The surface covered by this binder was a long, mostly hydrophobic face formed by two helices of a Bifidobacterium mobilization protein. The binder, a 68-residue minibinder, laid two helices of its own along that face.

Target sequence: MGWVSGRHRGVRKTITFSDEEWAQLQETYALVKADAPYMDFGRFARSLLLDGHVTTIKVATDPAKINREIRRIGQNINQIAHQANVSKSVTREQLRAVEDEMRTLNDMFYRLVEQYADAVLEGQ

Starting binder: MKKELKKLLKEVKEFNKKVKKLFKRIDEGNDEEAIEELIKFIKEALKKFSKLLDKIDESMKKEKKKKS

The two are predicted to dock like this:
Amino acid sequence: MGWVSGRHRGVRKTITFSDEEWAQLQETYALVKADAPYMDFGRFARSLLLDGHVTTIKVATDPAKINREIRRIGQNINQIAHQANVSKSVTREQLRAVEDEMRTLNDMFYRLVEQYADAVLEGQ
Amino acid sequence: MKKELKKLLKEVKEFNKKVKKLFKRIDEGNDEEAIEELIKFIKEALKKFSKLLDKIDESMKKEKKKKS
């Protein structure tokens, strides 16, 4: 067993991209490589996949589904607000839960916009 | 529908900006005023988002009926 023992990359998976997705990814890689010239694409891609947050795309495809999620989040926020009034504080777990819910909701909004309007993102 | 989607994105961007500031204040020191502001802003924003989503949903239903 040499220097590669226990560090082999034996799992291979295939990901397909549209031309536009690929161009965007290559543009991001070029920016990263400008700051880290020895970064190969495999290392860049694994870093994004391992450190990134996974968003459930199925929930983001329908305004009605996002509205149901908003109602659920609102109920959780109300419960946290009630508990905070009783205890006179908010826990770090409750704050993290709120932050995670907001991240999920934010991703749903951006996916909805992407789905229906290329030009919407131009106008800021 | 384009207008509504653009407005939603603008509101989300402004919301995220304010929420990030409040989270940072809370993380740096247990700031009870920032916690109250955060909860209040989130509740108000959720109502706005829900109204905008209702408008977008109606626009999508109209477009489905018009498209052959």
């Amino acid at each position: 067993m040499g220097w590669v023992s226990g560090r082999h990359r034996g799992v291979r998976k295939t990901i397909t991209f549209s031309d536009e997705e690929w161009a965007q990814l290559q543009e991001t890689y070029a920016l990263v490589k400008a700051d880290a010239p020895y970064m190969d694409f495999g290392r860049f891609a694994r870093s994004l996949l391992l450190d990134g947050h996974v968003t459930t795309i199925k929930v983001a495809t329908d305004p009605a589904k996002i509205n149901r999620e908003i109602r659920r989040i609102g109920q959780n926020i109300n419960q946290i607000a009630h508990q905070a009034n009783v205890s006179k504080s908010v826990t770090r777990e409750q704050l993290r839960a709120v932050e995670d819910e907001m991240r999920t909701l934010n991703d749903m909004f951006y996916r909805l916009v992407e789905q229906y309007a290329d030009a919407v993102l131009e106008g800021q | 529908m384009k207008k509504e989607l653009k407005k939603l994105l603008k509101e989300v961007k402004e919301f995220n900006k304010k929420v990030k500031k409040l989270f940072k204040r809370i993380d740096e020191g247990n700031d009870e005023e920032a916690i109250e502001e955060l909860i209040k802003f989130i509740k108000e924003a959720l109502k706005k988002f829900s109204k905008l989503l209702d408008k977008i949903d109606e626009s999508m239903k109209k477009e489905k009926k018009k498209k052959s």

Binder helix 1 followed the target from R92 to V120, passing M102, F109 and Y116. Helix 2 ran back over target V90, I77, I70 and P63, with hydrogen bonds to N78 and N67. All structures and binding outcomes described here were computed, not measured. Each mutant was made from the best design so far, and only those that improved on it were carried forward.

## M60Q

Binder M60, late in helix 2, rested against target P63 and Y116. Benchmarked against the starting design, M60Q ranked about equally for predicted binding. The glutamine only grazed P63, and binder F23 lost contact with target V98, so the methionine's packing seemed to count for little.

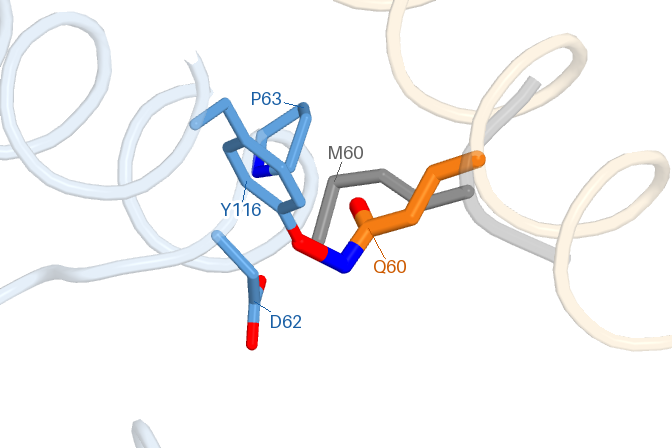
Binder M60Q near target D62, P63 and Y116, with the old side chain gray, the new one orange and target residues blue. The close-ups each come from a single predicted structure, whose polar contacts are dashed; the description keeps to bonds found in a majority of the models.

## S50N

In helix 2, binder S50 hydrogen-bonded to target N67. The S50N mutant was predicted to bind worse and could not be placed reliably on the target. Asparagine can also hydrogen-bond, but its amide, held close to the backbone, may have fitted this spot poorly.

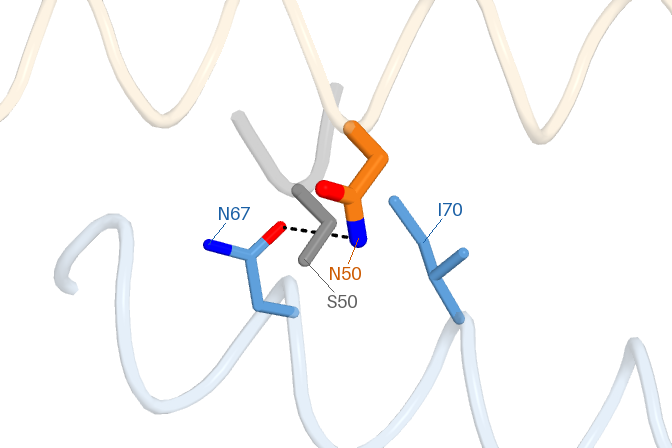
Binder S50N beside target N67 and I70.

## F49L

Binder F49, also in helix 2, lay against target F109. What F49L did to predicted binding was reduce it, leaving no dependable pose. Leucine is still hydrophobic, which suggested that the size or flat shape of the ring mattered.

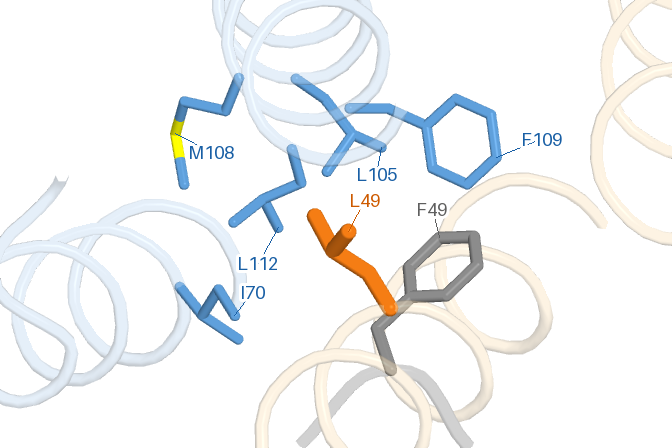
Binder F49L among target I70, L105, F109 and L112.

## K13R

On helix 1, binder K13 just brushed target Y110. Set against the best design so far, K13R ranked about level for computed binding. Arginine kept both the charge and the glancing contact, as one would expect of a conservative change at the rim.

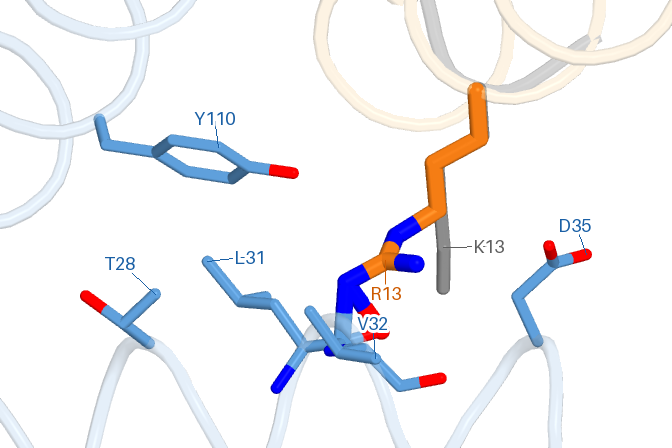
Binder K13R near target L31, D35 and Y110, with the old binder overlaid on the new pose.

## L9Q, I39V and L46M

Binder L9 in helix 1 touched target Y110 and V113, while I39 and L46 in helix 2 met target A81 and I70, respectively. With L9Q, I39V and L46M together, the design was predicted to bind worse, and its placement was uncertain. A polar glutamine on a hydrophobic patch was a plausible cause, though either of the other mutations could have loosened the packing.

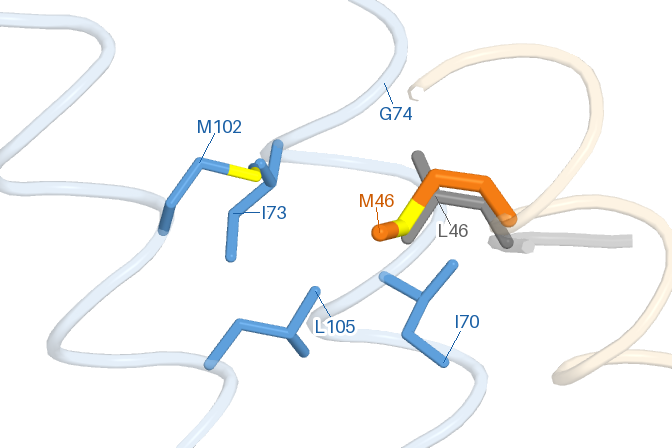
Binder L46M among target I70, I73, M102 and L105.

## K6M

Binder K6, on helix 1, had no lasting contact with the target. K6M did essentially nothing to modelled binding. Methionine found no steady partner either, which probably explained the result, and binder F23 again came away from target V98 without evident cost.

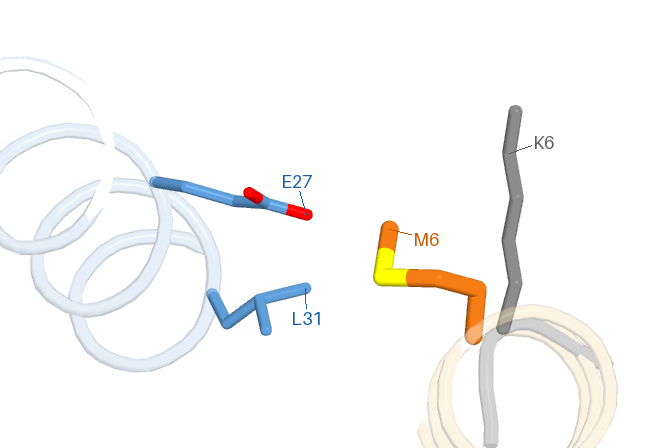
Binder K6M with target E27 and L31, the old binder overlaid on the new pose.

## K2W and L53N

Binder K2 met target V120, and binder L53 in helix 2 nestled among target P63, I66, N67 and F109. Compared with the best design so far, K2W with L53N ranked lower for predicted binding, and no trustworthy pose emerged. Losing a leucine that bridged both target helices seemed the likelier cause, but the tryptophan was not tested alone.

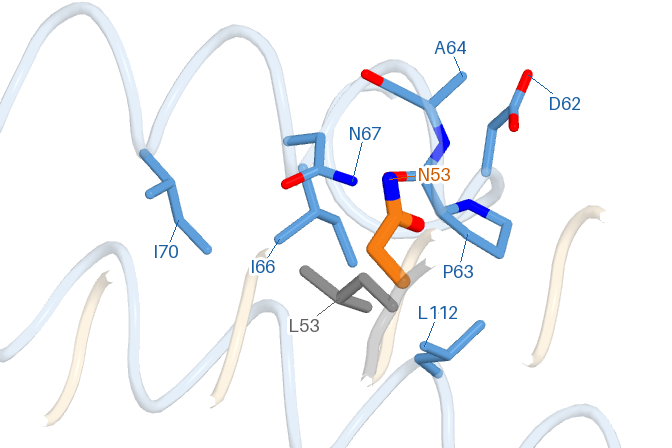
Binder L53N near target P63, I66 and N67, with the mutant overlaid on the earlier pose.

## E32D, S50Q and M60Y

Along helix 2, binder E32 skimmed target K88, S50 bonded to target N67, and M60 touched target P63 and Y116. The mutant carrying E32D, S50Q and M60Y was predicted to bind about the same. D32 made no steady contact, Q50 traded the hydrogen bond for packing against target I70, and Y60 reached target D62 as well as P63 and Y116. Glutamine's extra reach may have helped where asparagine fell short, or gains and losses may have cancelled.

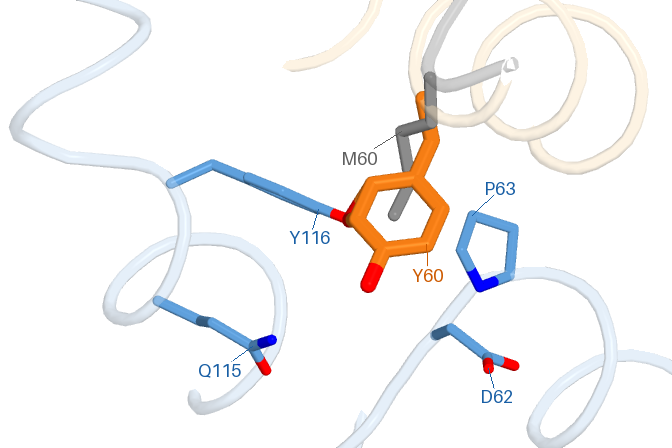
Binder M60Y beside target D62, P63, Q115 and Y116.

## K2S and L53A

K2S shortened the binder side chain on target V120, and L53A the one among target P63, I66, N67 and F109. Their joint effect was to reduce predicted binding, with no well-defined complex. Alanine is nonpolar and suits a helix, so if position 53 was responsible, lost bulk was the likely reason.

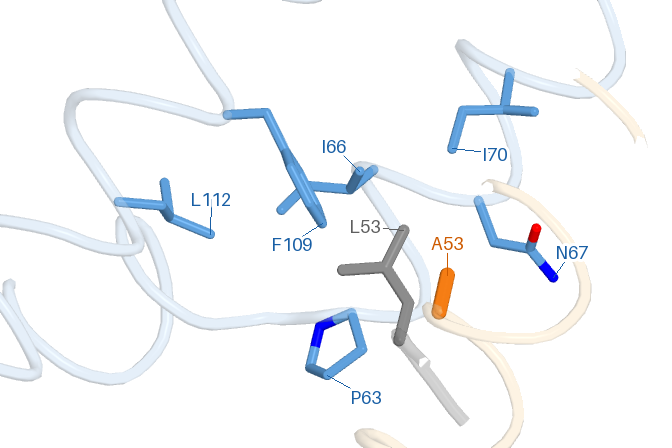
Binder L53A among target P63, I66, N67 and F109.

## L5R, L53M and D54E

Binder L5 lay on target L112, V113 and Y116, L53 occupied its site by target I66, and D54 hydrogen-bonded to target N67. Benchmarked against the best design so far, the combination of L5R, L53M and D54E ranked lower for predicted binding. Its contacts could not be assigned with confidence. Arginine brought charge to a hydrophobic patch, although the reshaped side chains around N67 could also have contributed.

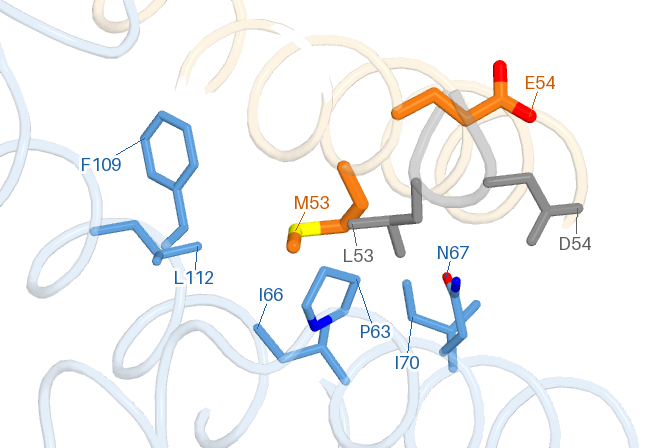
Binder L53M and D54E near target P63, I66, N67 and F109.

## K43Q

Midway along helix 2, binder K43 leaned on target I77 and hydrogen-bonded to N78. K43Q was predicted to bind better and became the best design so far. Glutamine kept both interactions, so the contacts alone did not explain the gain. A neutral amide may have been cheaper to shield from water than a charged amine.

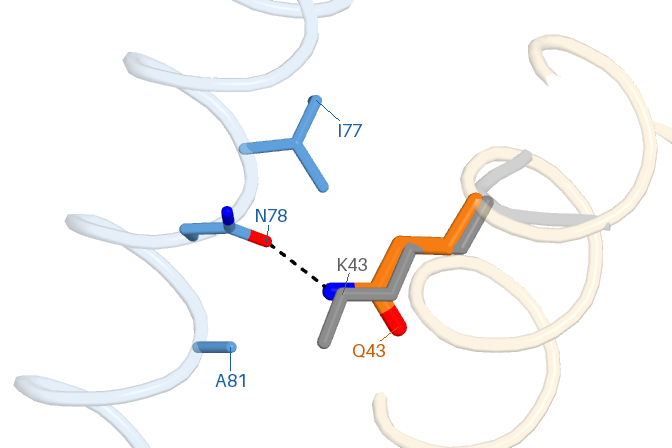
Binder K43Q by target I77, N78 and A81, with the old binder overlaid on the new pose.

## L8F and E36F

Binder L8 in helix 1 touched target F109, while E36 in helix 2 had no stable partner. What L8F and E36F did to predicted binding was improve it, and both were kept. F8 spread over target F109, L112 and V113, and F36 reached target A84, although binder L53 lost touch with F109. Both rings probably buried more surface, and neither could be credited alone.

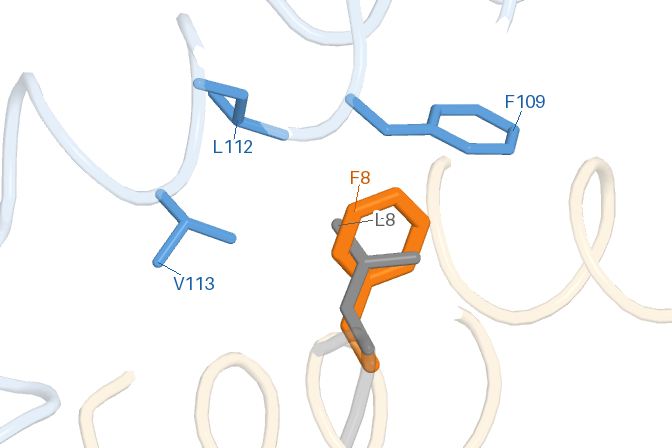
Binder L8F against target F109, L112 and V113.

## F8V and L38Q

Binder F8 now covered target F109, L112 and V113, whereas L38 in helix 2 scarcely reached target L95. Against the best design so far, F8V with L38Q ranked far lower for predicted binding and gave no reliable pose. Valine was probably too short to cover the patch, and glutamine may have disturbed the packing between the binder's own helices.

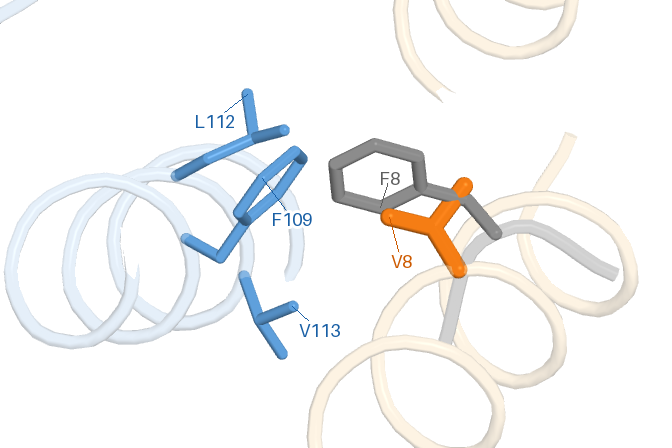
Binder F8V beside target F109, L112 and V113.

## L5M

By this stage, binder L5 sat against target Y116 and V120. The L5M mutant was predicted to bind better and was carried forward. Methionine contacted target V113 and Y116, while binder M60 lost its contact with Y116. A flexible, unbranched side chain may have settled more easily here while staying hydrophobic, unlike the earlier arginine.

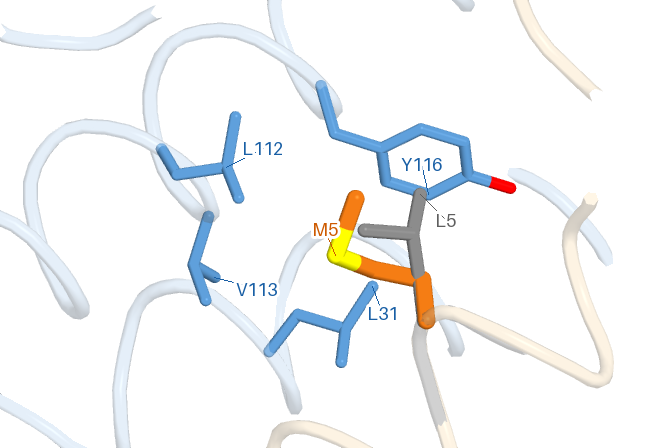
Binder L5M near target L112, V113 and Y116, with the old binder overlaid on the new pose.

## I42T

Binder I42 in helix 2 spanned the target helices, touching I77 and M102. I42T reduced predicted binding sharply. Threonine still touched both residues, and binder K2, V19 and M60 even gained contacts with target V120, M102 and Y116, respectively. The likely cost lay in placing a smaller side chain with a hydroxyl in the hydrophobic core, something the contacts alone did not reveal.

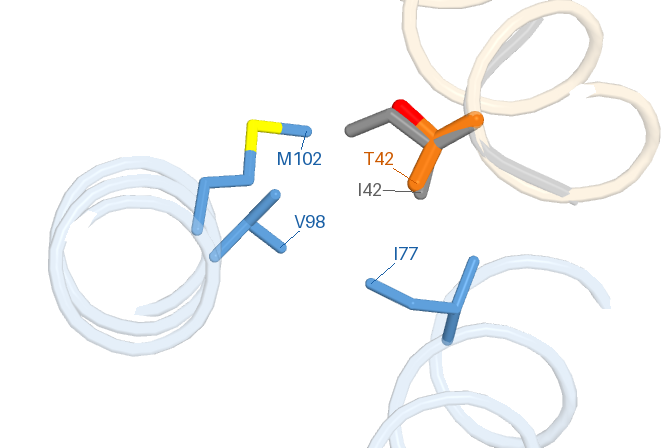
Binder I42T among target I77, V98 and M102.

## V12I, I35A and K47P

Binder V12 in helix 1 met target F109 and Y110; in helix 2, I35 touched target V90 and K47 had no steady contact. Compared with the best design so far, V12I, I35A and K47P together ranked higher for predicted binding, and all were retained.

I12 and A35 kept the same partners, and P47 had none. Binder E32 gained hydrogen bonds to target S89 and the V90 backbone, F36 gained target N85, and Q43 lost target I77. Isoleucine may have filled its site better, and alanine may have let the target loop approach. Proline usually strains a helix, so it may merely have been tolerated.

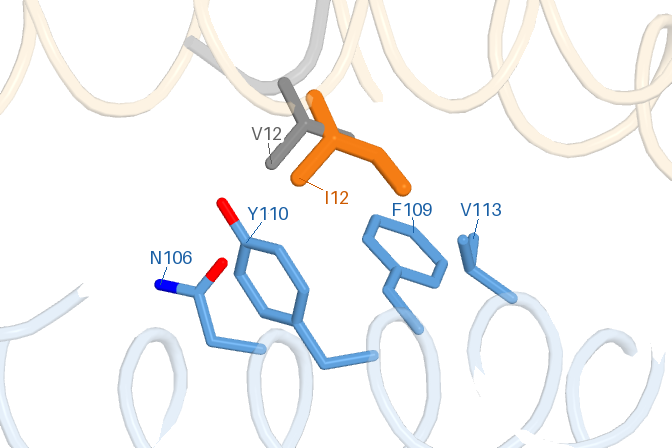
Binder V12I among target N106, F109, Y110 and V113.

## L9I, I26A and F36L

Binder L9 touched target V113, I26 touched target L95, and F36 lay across target A84, N85 and the loop from K88 to V90. With L9I, I26A and F36L, the design was predicted to bind about the same. I9 and A26 kept their partners, but L36 reached only V90. Binder E32 lost its bond to target S89, while F23 picked up target L95. The ring's broad contact thus seemed either dispensable or offset by other changes.

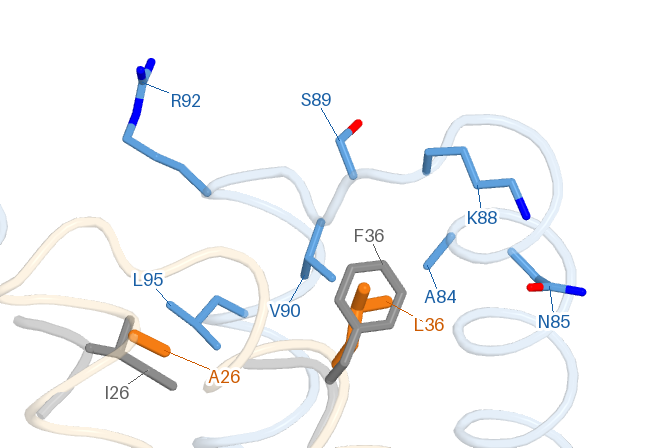
Binder F36L and I26A near target A84, N85, V90 and L95.

## D57A

Binder D57, late in helix 2, rested on target P63 and had been near the like-charged target D62 in the starting design. D57A left predicted binding essentially unchanged. Alanine still touched P63, though binder I56 no longer did, so the carboxylate appeared to make little net contribution.

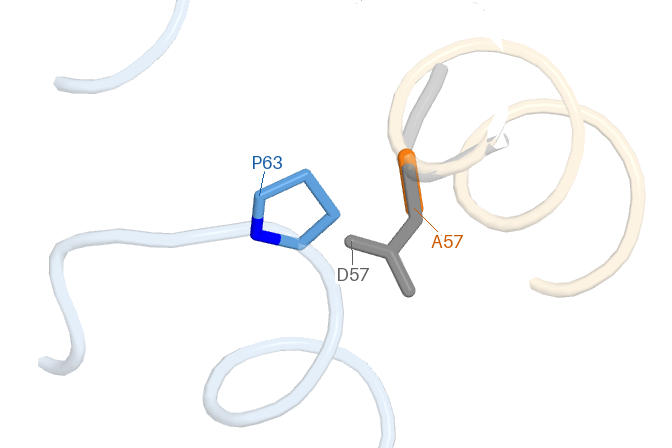
Binder D57A beside target P63.

## F23Y

Binder F23 in helix 1 lay against target E99. Benchmarked against the best design so far, F23Y ranked about equally for predicted binding. Tyrosine touched target L95 and E99 and hydrogen-bonded to their backbone. Those bonds may only have repaid the cost of taking the hydroxyl out of water.

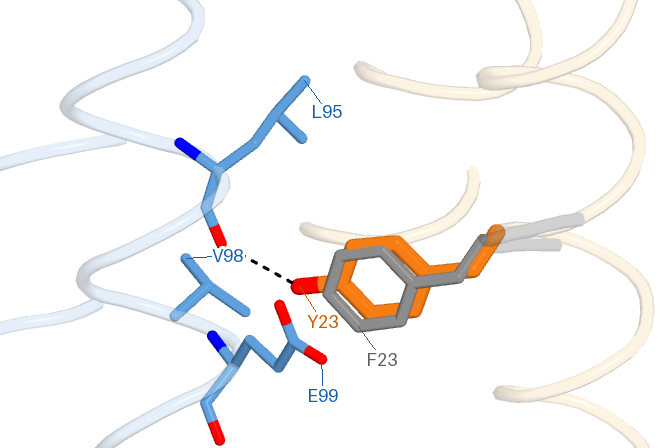
Binder F23Y near target L95, V98 and E99.

## What this target wants

The best design overall carried L5M, L8F, V12I, I35A, E36F, K43Q and K47P, and ranked far above the start for predicted binding, with a confidently modelled interface.

Final binder: MKKEMKKFLKEIKEFNKKVKKLFKRIDEGNDEEAAFELIKFIQEALPKFSKLLDKIDESMKKEKKKKS

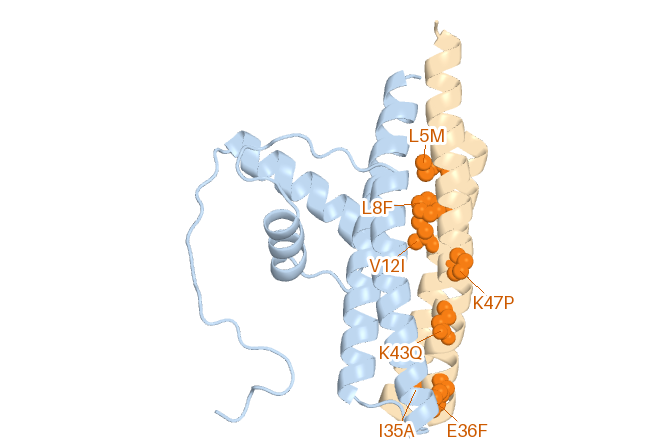
The final complex, with the target pale blue, the binder pale orange and side chains that differ from the start shown as orange spheres.

The predictions favored an unbroken hydrophobic strip along both target helices. Around target F109 and V113, that meant aromatic rings at binder positions 8 and 49, methionine at 5, and aliphatic side chains at 9 and 12. Isoleucine at binder 42, between target I77 and M102, was the clearest single requirement. Leucine at 53 also looked worth keeping, although it was only ever changed alongside other residues.

At the polar edges, the favored design paired binder Q43 with target N78, N16 with target N106, and S50 and D54 with target N67. Beside the target loop it had a small residue at binder 35 and a hydrophobic one at 36, neither tested alone. Binder positions 6, 13, 23, 57 and 60 tolerated the substitutions tried. The predictions argued against asparagine at 50 and, above all, against shrinking the core side chains or making them polar.